Target, a HicB-like antitoxin from Bacillales: MKYPAIFTYADDGISVEFPDLPGALTCGDTDEEALHMAKDCLALHLYGMETDGDDIPQPTDAMDIVVGADQKIVVIEVQ

Starting nanobody (VHH), numbered sequentially along the chain: QVQLQESGGGLVQAGGSLRLSCAASGNSVFRYYGGWYRQAPGKEREFVAAIVLKNRTYYADSVKGRFTISRDNAKNTVYLQMNSLKPEDTAVYYCASYYTPYWGQGTQVTVSS

In silico complex, binder last:
């Protein structure tokens, strides 16, 4: 499953949010750490939704997401 | 294993305020993520608010402008200031840390009209 994440860069680190999954948030100090944390965050969030019997939102197309100058979109895949 | 303890719930009249606290065991538990969820009887658990990094905050649309999340890293504690409470805010409130979305016992908030 693949979901777009918004990486937001600032002096205190990188925050990661999933626009399709409210509350799926994490961060890291480097791109590598933020990517690792994003994968874990997505996997745990989807697992929790499945366990709770929640409807899982369809992913938004990354090309439809508007981001600011300090942001980038990273498509996160979980196996 | 992180242990989370919610407190500060209670009965309050509509329009009133409450401040919830969540204390965590261990150091730096909330550095990456501190969050609040709530669940009313017969409803799905829903996201309320989160704080990440130094001071980046996120809110559900239903609580924006009324609720404020904050964090005290020295006390390893996350707070939820709830103002202008409505009967619809009645729920058990749960905090969450970065490591897992596992739930503690929660704290009951009841808003009467």
């Amino acid at each position: 499953m693949k979901y777009p994440a918004i990486f937001t860069y600032a002096d205190d680190g990188i925050s990661v949010e999933f626009p399709d999954l409210p509350g799926a948030l994490t961060c890291g100090d480097t791109d590598e750490e933020a990517l690792h944390m994003a994968k874990d965050c997505l996997a745990l969030h989807l697992y929790g939704m499945e366990t709770d019997g929640d409807d899982i939102p369809q992913p938004t197309d990354a090309m439809d997401i508007v981001v600011g100058a300090d942001q980038k979109i990273v498509v996160i895949e979980v196996q | 294993q992180v242990q989370l303890q919610e407190s500060g719930g209670g009965l309050v009249q509509a329009g009133g305020s409450l401040r919830l606290s969540c204390a965590a065991s261990g150091n730096s538990v909330f550095r990456y993520y501190g969050g609040w969820y709530r669940q009313a009887p017969g409803k799905e658990r829903e996201f309320v608010a989160a704080i990440v990094l130094k001071n980046r905050t996120y809110y559900a649309d239903s609580v924006k402008g009324r609720f404020t999340i904050s964090r005290d890293n020295a006390k390893n504690t996350v707070y939820l200031q709830m103002n202008s409470l409505k009967p619809e805010d009645t729920a058990v409130y749960y905090c969450a840390s970065y490591y897992t979305p596992y739930w503690g016992q929660g704290t009951q908030v009841t808003v009467s009209s």

All structures and binding outcomes here come from computation, and none from experiment.

## Variant 1

Y32V/V52S/Y98Q/Y99D ranks far worse than the starting nanobody, which remains the working design. In the starting model, binder Y32 in CDR1 rests against target C27, and Y98 in CDR3 against target T26 and M37. Binder V52 in CDR2 only grazes target S15 and L25, while Y99 has no consistent partner. The variant yields no reliable pose. Removing so much aromatic surface may be the cause, but the four substitutions cannot be separated.

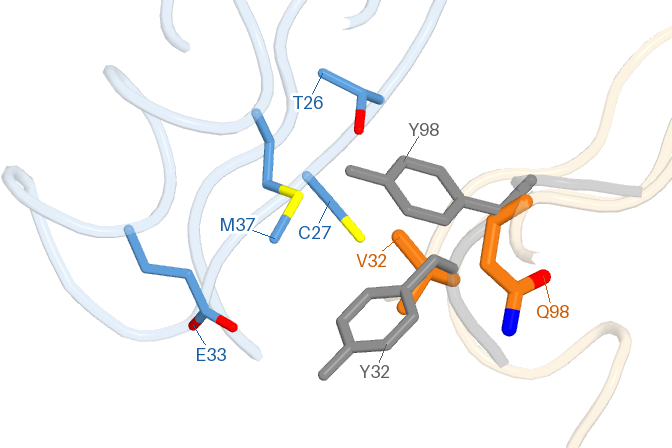
Y98Q and Y32V near target T26, C27, E33 and M37, with the variant laid onto the earlier pose and old side chains in gray, new ones in orange and target residues in blue. Dashes in these pictures mark polar contacts in a single prediction; only those that persist from model to model count as bonds in the text.

## Variant 2

Y32R/Y58D is predicted to diminish binding and is set aside. Binder Y32 lies against target C27, and Y58 in CDR2 against target E17 and L25. Both rings give way to charged groups, and the model no longer places the binder with confidence. An aspartate could be repelled by target E17 and would offer little to L25, although the arginine may share responsibility.

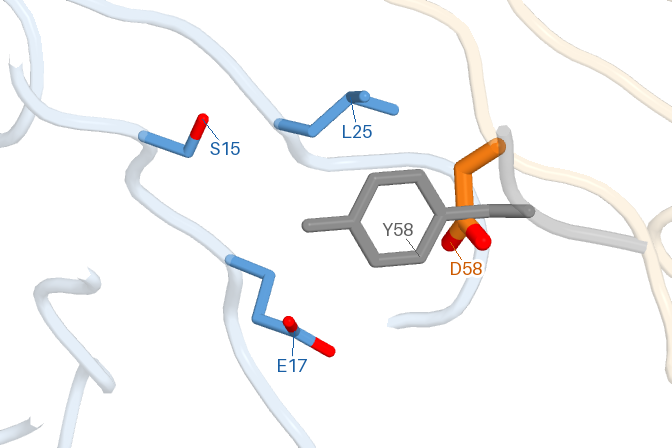
Y58D beside target S15, E17 and L25.

## Variant 3

Y58N alone also ranks worse, leaving the working design unchanged. Asparagine is neutral, yet the pose is again uncertain, so a negative charge is not needed for a loss at this position. The likelier problem is removal of the broad ring that covers target L25 and the side chain of E17.

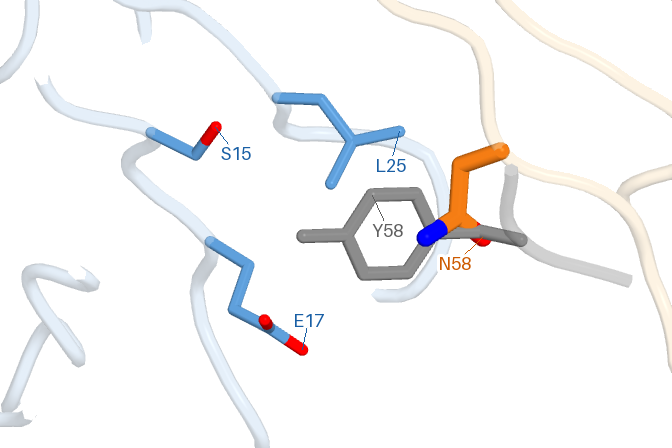
Y58N with target S15, E17 and L25.

## Variant 4

Predicted affinity is far lower for Y32F/Y33H/L53Y/Y58L, and none of its substitutions is kept. Binder Y32 contacts target C27, and both Y33 and Y58 contact target L25. L53 in CDR2 sits against the target stretch from D12 to S15, as well as C27. A tyrosine might crowd that spot, but with four changes and no dependable pose, this is only a guess.

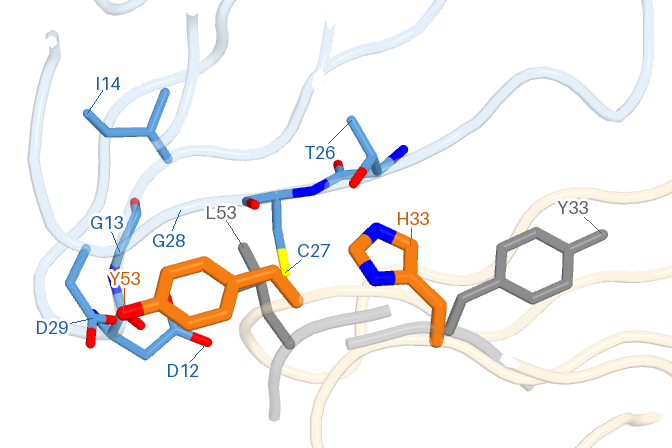
L53Y and Y33H, superimposed on the earlier pose, near target D12, G13, I14, T26, C27, G28 and D29.

## Variant 5

A50L is far inferior by the score and is dropped. Binder A50 in CDR2 makes only glancing contact with target L25, and a larger hydrophobic group could in principle extend it. Instead, the model fails to settle on a pose. Binder Y33, F47 and Y58 already gather around target L25, so there is probably little room for a leucine.

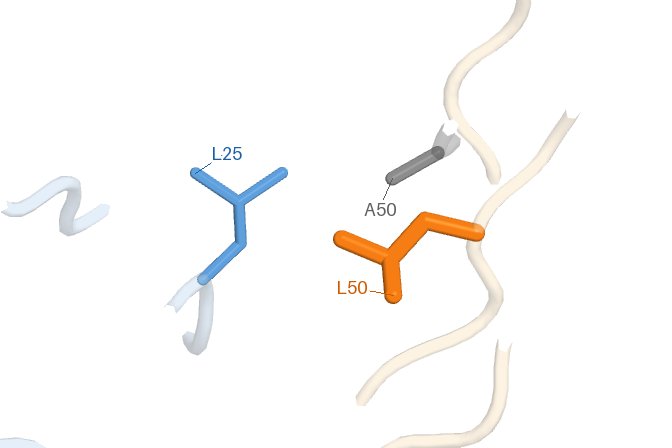
A50L next to target L25.

## Variant 6

R31I/K54D ranks far worse, so the starting sequence stays in use. Binder R31 in CDR1 has no persistent contact, whereas K54 in CDR2 leans on target D12 and hydrogen-bonds to it through the backbone. The variant has no trustworthy pose. Removing two positive charges and putting an aspartate beside target D12 plausibly works against this acidic surface, though neither substitution is tested alone.

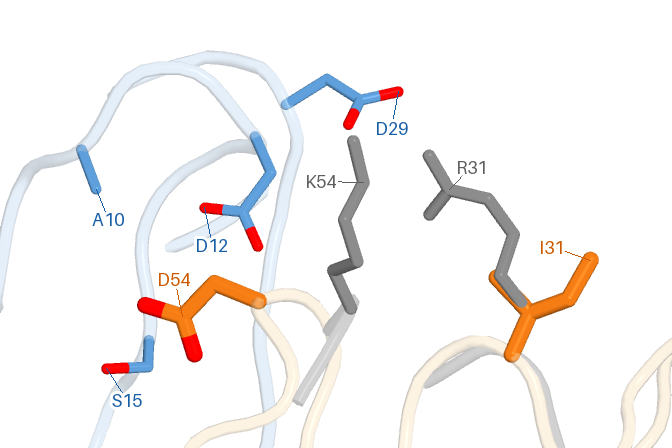
K54D and R31I laid onto the earlier pose, with target A10, D12, S15 and D29.

## Variant 7

R31L/Y33N leaves predicted affinity about the same and is not adopted. Binder position 31 stays out of steady contact. Y33 rests on target L25, while its replacement only brushes L25, T26 and C27. Elsewhere, binder L53 loses contact with target G13, and binder R56 with target T8. The starting pose appears to tolerate losing both R31 and the ring at 33, which points toward K54D as the more likely liability in variant 6.

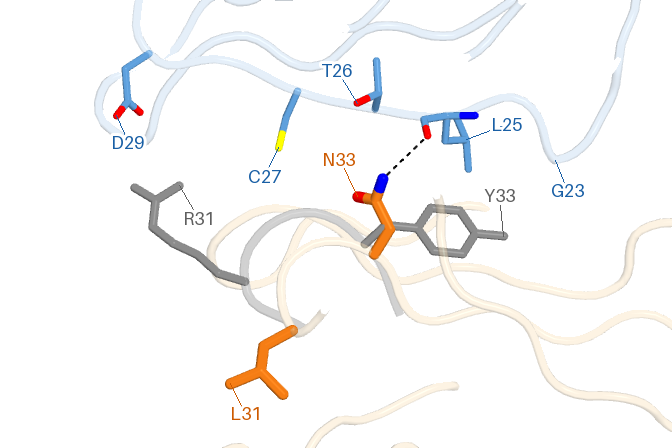
Y33N and R31L with target G23, L25, T26, C27 and D29.

## Variant 8

With Y58L alone, the design ranks far worse, and the tyrosine is retained. The contacts of binder Y58 with target E17 and L25 give way to an unresolved pose. Since both leucine and asparagine fall short here, hydrophobicity alone seems insufficient, and the flat shape or reach of a ring probably matters. This substitution could also account for much of the loss in variant 4.

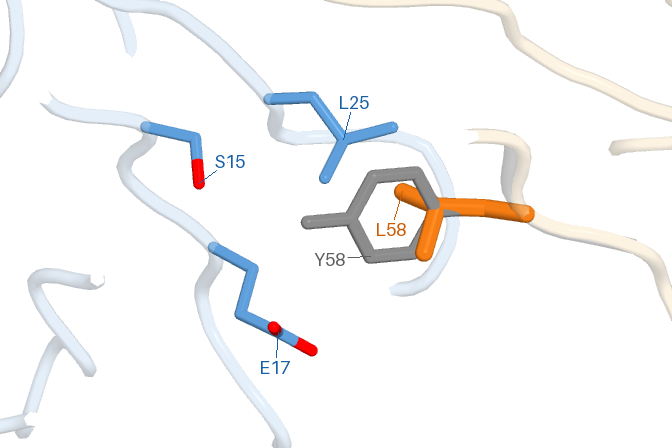
Y58L superimposed on the earlier pose, beside target S15, E17 and L25.

## Variant 9

K54N/Y98L is inferior by the score and is not carried forward. The pair removes the positive charge of binder K54 near target D12 and the ring of Y98 against target T26 and M37. Either could weaken the starting arrangement. The predicted pose is too uncertain to show which does.

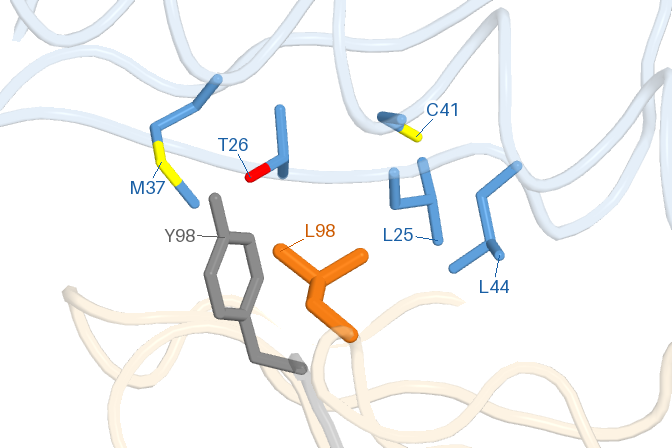
Y98L near target L25, T26, M37, C41 and L44.

## Variant 10

Y33L/R56A is predicted to diminish binding sharply and is discarded. Binder Y33 touches target L25. R56 in CDR2 forms a salt bridge with target D12 and hydrogen-bonds to S15 and the backbone of T8 and G13. Alanine can make none of these side-chain bonds, and no reliable pose emerges. Because variant 7 tolerates losing the ring at 33, the arginine is the stronger suspect, though this remains an inference.

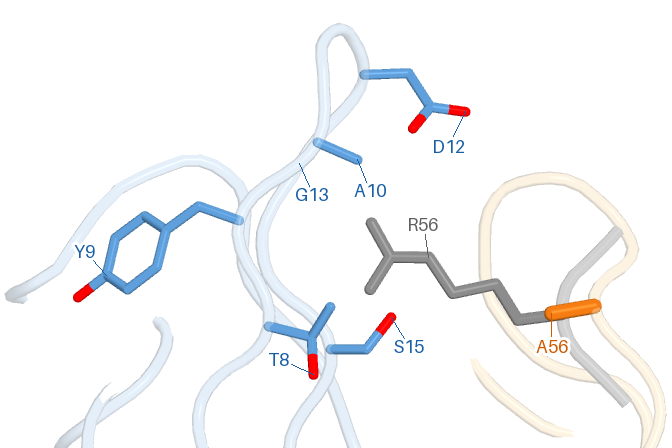
R56A with target T8, Y9, A10, D12, G13 and S15.

## Variant 11

L53M/N55G/Y58F/T100Y ranks far better and becomes the working design. The pose shifts. Binder T100 in CDR3 had no regular contact, but Y100 lies against target H45, G48 and M49 and hydrogen-bonds to target D54. A tyrosine suits this site, offering a ring to the helix surface and a hydroxyl to the acid beyond it.

In CDR2, binder M53 leaves the target's D12 to S15 stretch, keeps C27 and reaches M37, a sulfur-rich patch suited to a flexible nonpolar chain. F58 keeps a ring on target L25 and exchanges E17 for S15. G55 gives up the faint contact of N55 with target D12.

Unchanged binder residues move too. Y33 passes from target L25 to G23, and V52 settles onto target T26 and C27. In the framework, Y37 loses its hydrogen bond to the backbone of target G23, and E44 is no longer close to the like charge of target D54. The new Y100 contacts are an attractive explanation, but the gain belongs to all four substitutions together.

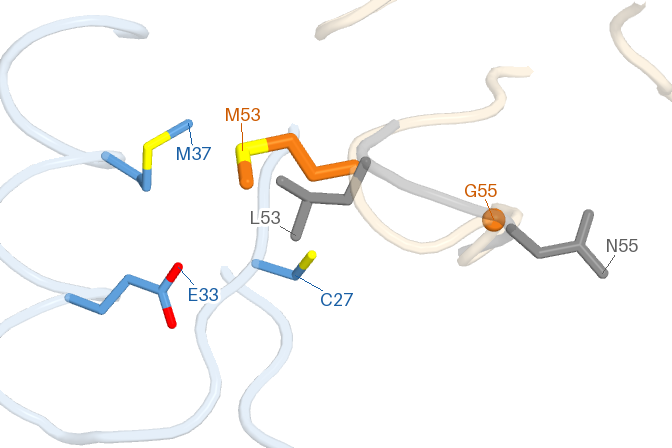
L53M and N55G near target C27, E33 and M37, with the earlier binder laid onto the variant's pose.

## Variant 12

P101L is predicted to boost binding and joins the working design. In the shifted pose, binder P101 in CDR3 only skims target D52, whereas leucine reaches the ring of target Y47. Its neighbors also gain contacts, binder Y99 with target H45 and Y100 with target D54. The added nonpolar surface probably helps, and releasing the proline's backbone constraint may let the loop fit the helix more closely.

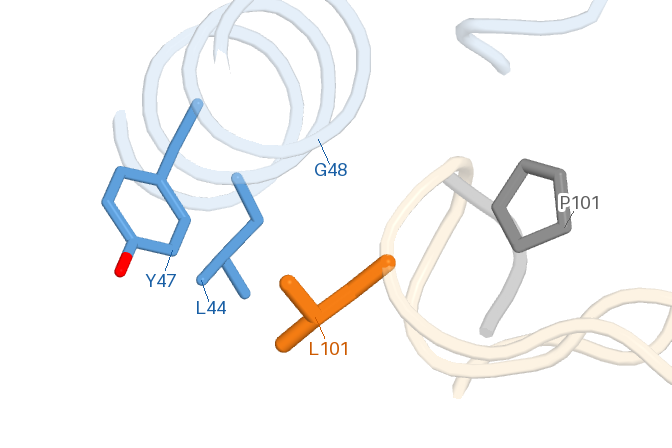
P101L with target L44, Y47 and G48, the earlier binder superimposed on the variant's pose.

## Variant 13

Predicted affinity is higher with G55D/Y98G, and both substitutions are carried forward. Binder position 55 has no stable contact before or after. Y98, which met target T26 and M37 in the starting pose, by now only grazes L44, as does the glycine. The visible gain is that binder L101 now rests against target L44. Removing an underused ring may let CDR3 settle, but the contacts do not establish which substitution helps.

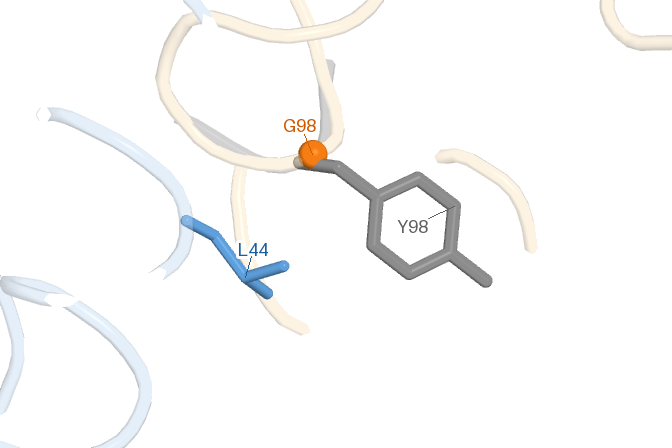
Y98G beside target L44.

## Variant 14

G98D/Y99K ranks far worse than the working design and is rejected. Binder Y99 lies against target C41, L44 and H45, while lysine keeps only a slight touch on L44. D98, like the glycine, hardly meets L44. Binder L101 gains target H45, but Y100 loses it, and binder Y37 and R56 lose hydrogen bonds to the backbone of target P22 and D12, respectively. Charged groups seem poorly suited to this largely nonpolar helix face.

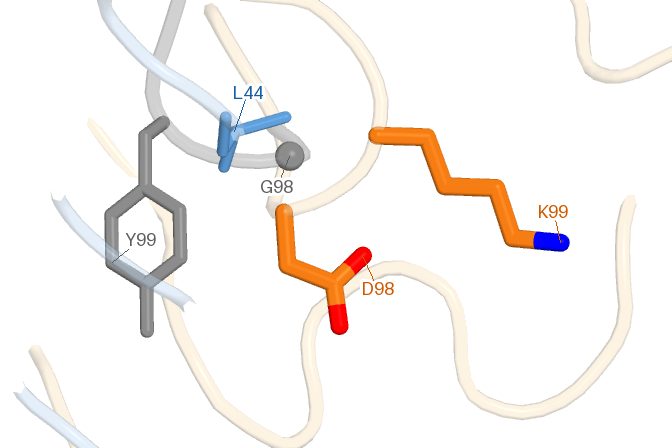
Y99K and G98D near target L44, with the earlier binder laid onto the variant's pose.

## Variant 15

Y99V/L101E gives much lower predicted affinity, so the working design stands. At binder position 99, valine keeps target C41 and H45 but loses L44. Glutamate at 101 holds neither of the leucine's partners, target L44 and Y47. The salt bridge between binder K54 and target E33 also disappears. Both substitutions withdraw from L44, suggesting that covering this hydrophobic residue matters.

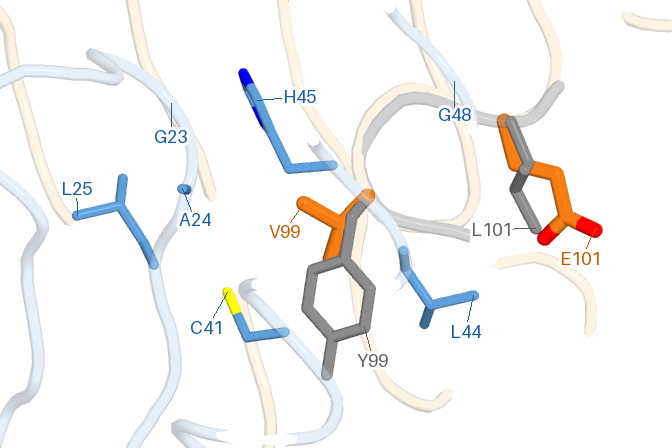
Y99V and L101E with target G23, A24, L25, C41, L44, H45 and G48.

## Variant 16

Y99L is inferior by the score, and the tyrosine stays. Leucine touches the same target residues, C41, L44 and H45, so the contacts alone do not explain the loss. A broad ring may fill the site more completely, which would also fit the results for the variants carrying lysine or valine here.

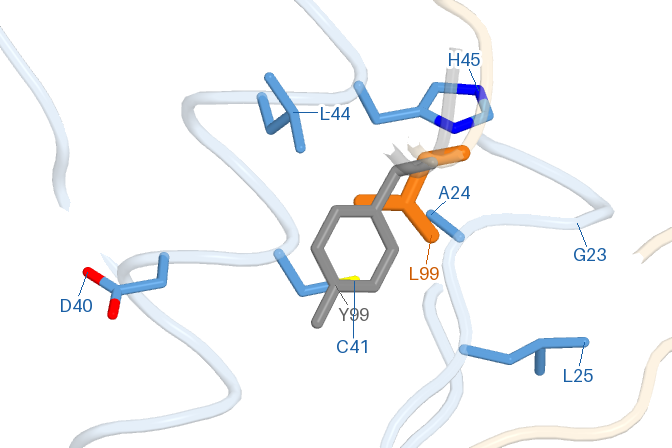
Y99L among target G23, A24, L25, D40, C41, L44 and H45.

## Variant 17

Y33L/V52I ranks far worse and is not kept. Binder Y33 rests on target G23 and hydrogen-bonds to its backbone, while leucine cannot make that bond and contacts L25 instead. I52 keeps the valine's partners, target L25, T26 and C27. Binder M53 loses target M37, and K54 loses target D29 and its salt bridge to E33. New hydrogen bonds, from binder K54 to the backbone of target D12 and from binder Y99 to target T26, evidently do not compensate. Either the lost tyrosine or the extra bulk at 52 could be displacing CDR2.

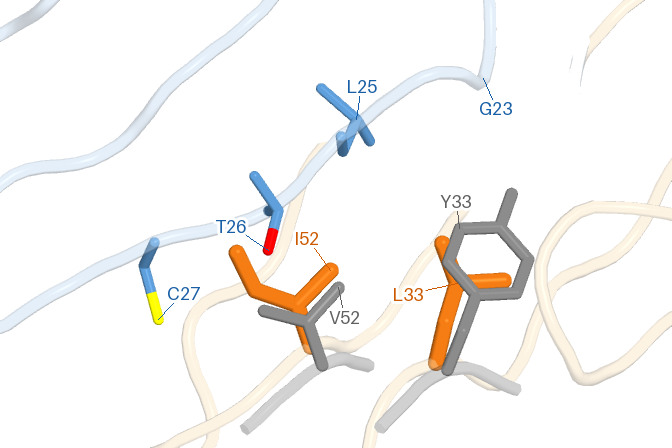
V52I and Y33L with target G23, L25, T26 and C27.

## Final design

The best design is variant 13, carrying L53M/N55D/Y58F/Y98G/T100Y/P101L. It ranks far better than the start, and its interface is predicted with confidence.

Final sequence: QVQLQESGGGLVQAGGSLRLSCAASGNSVFRYYGGWYRQAPGKEREFVAAIVMKDRTFYADSVKGRFTISRDNAKNTVYLQMNSLKPEDTAVYYCASGYYLYWGQGTQVTVSS

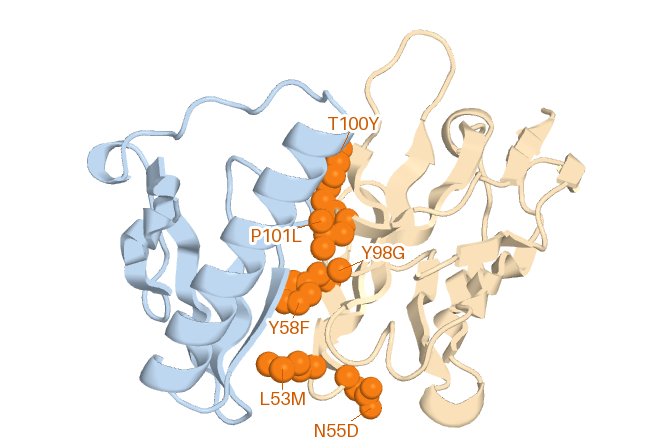
The whole final complex, with the target in pale blue, the binder in pale orange and side chains that differ from the start as orange spheres.

## What the predictions favor

Along the target helix from C41 to M49, the predictions favor large aromatic and nonpolar side chains in CDR3. Binder Y99 covers target C41, L44 and H45, Y100 extends to M49 and bonds to D54, and L101 meets L44 and Y47. Single substitutions support tyrosine over leucine at 99 and leucine over proline at 101. Glycine suffices at 98 in this pose.

Around target L25, the models favor a ring at binder position 58 and a small residue at 50, alongside framework F47. Binder V52 and M53 cover target C27, with M53 and Y32 reaching M37. Hydrogen bonds run from binder Y33 and Y37 to the backbone of target G23 and P22, and from framework W103 to target D52.

The target's acidic residues appear to call for positive charge in CDR2, where binder K54 pairs with target D29 and E33, and R56 with D12. Support for these two comes from contacts and combined substitutions only.

The predictions argue against nonaromatic residues at 58, added bulk at 50, smaller side chains at 99, charges at 98, 99 or 101, removing the basic residues at 54 and 56, and changing Y33 and V52 together in the final pose.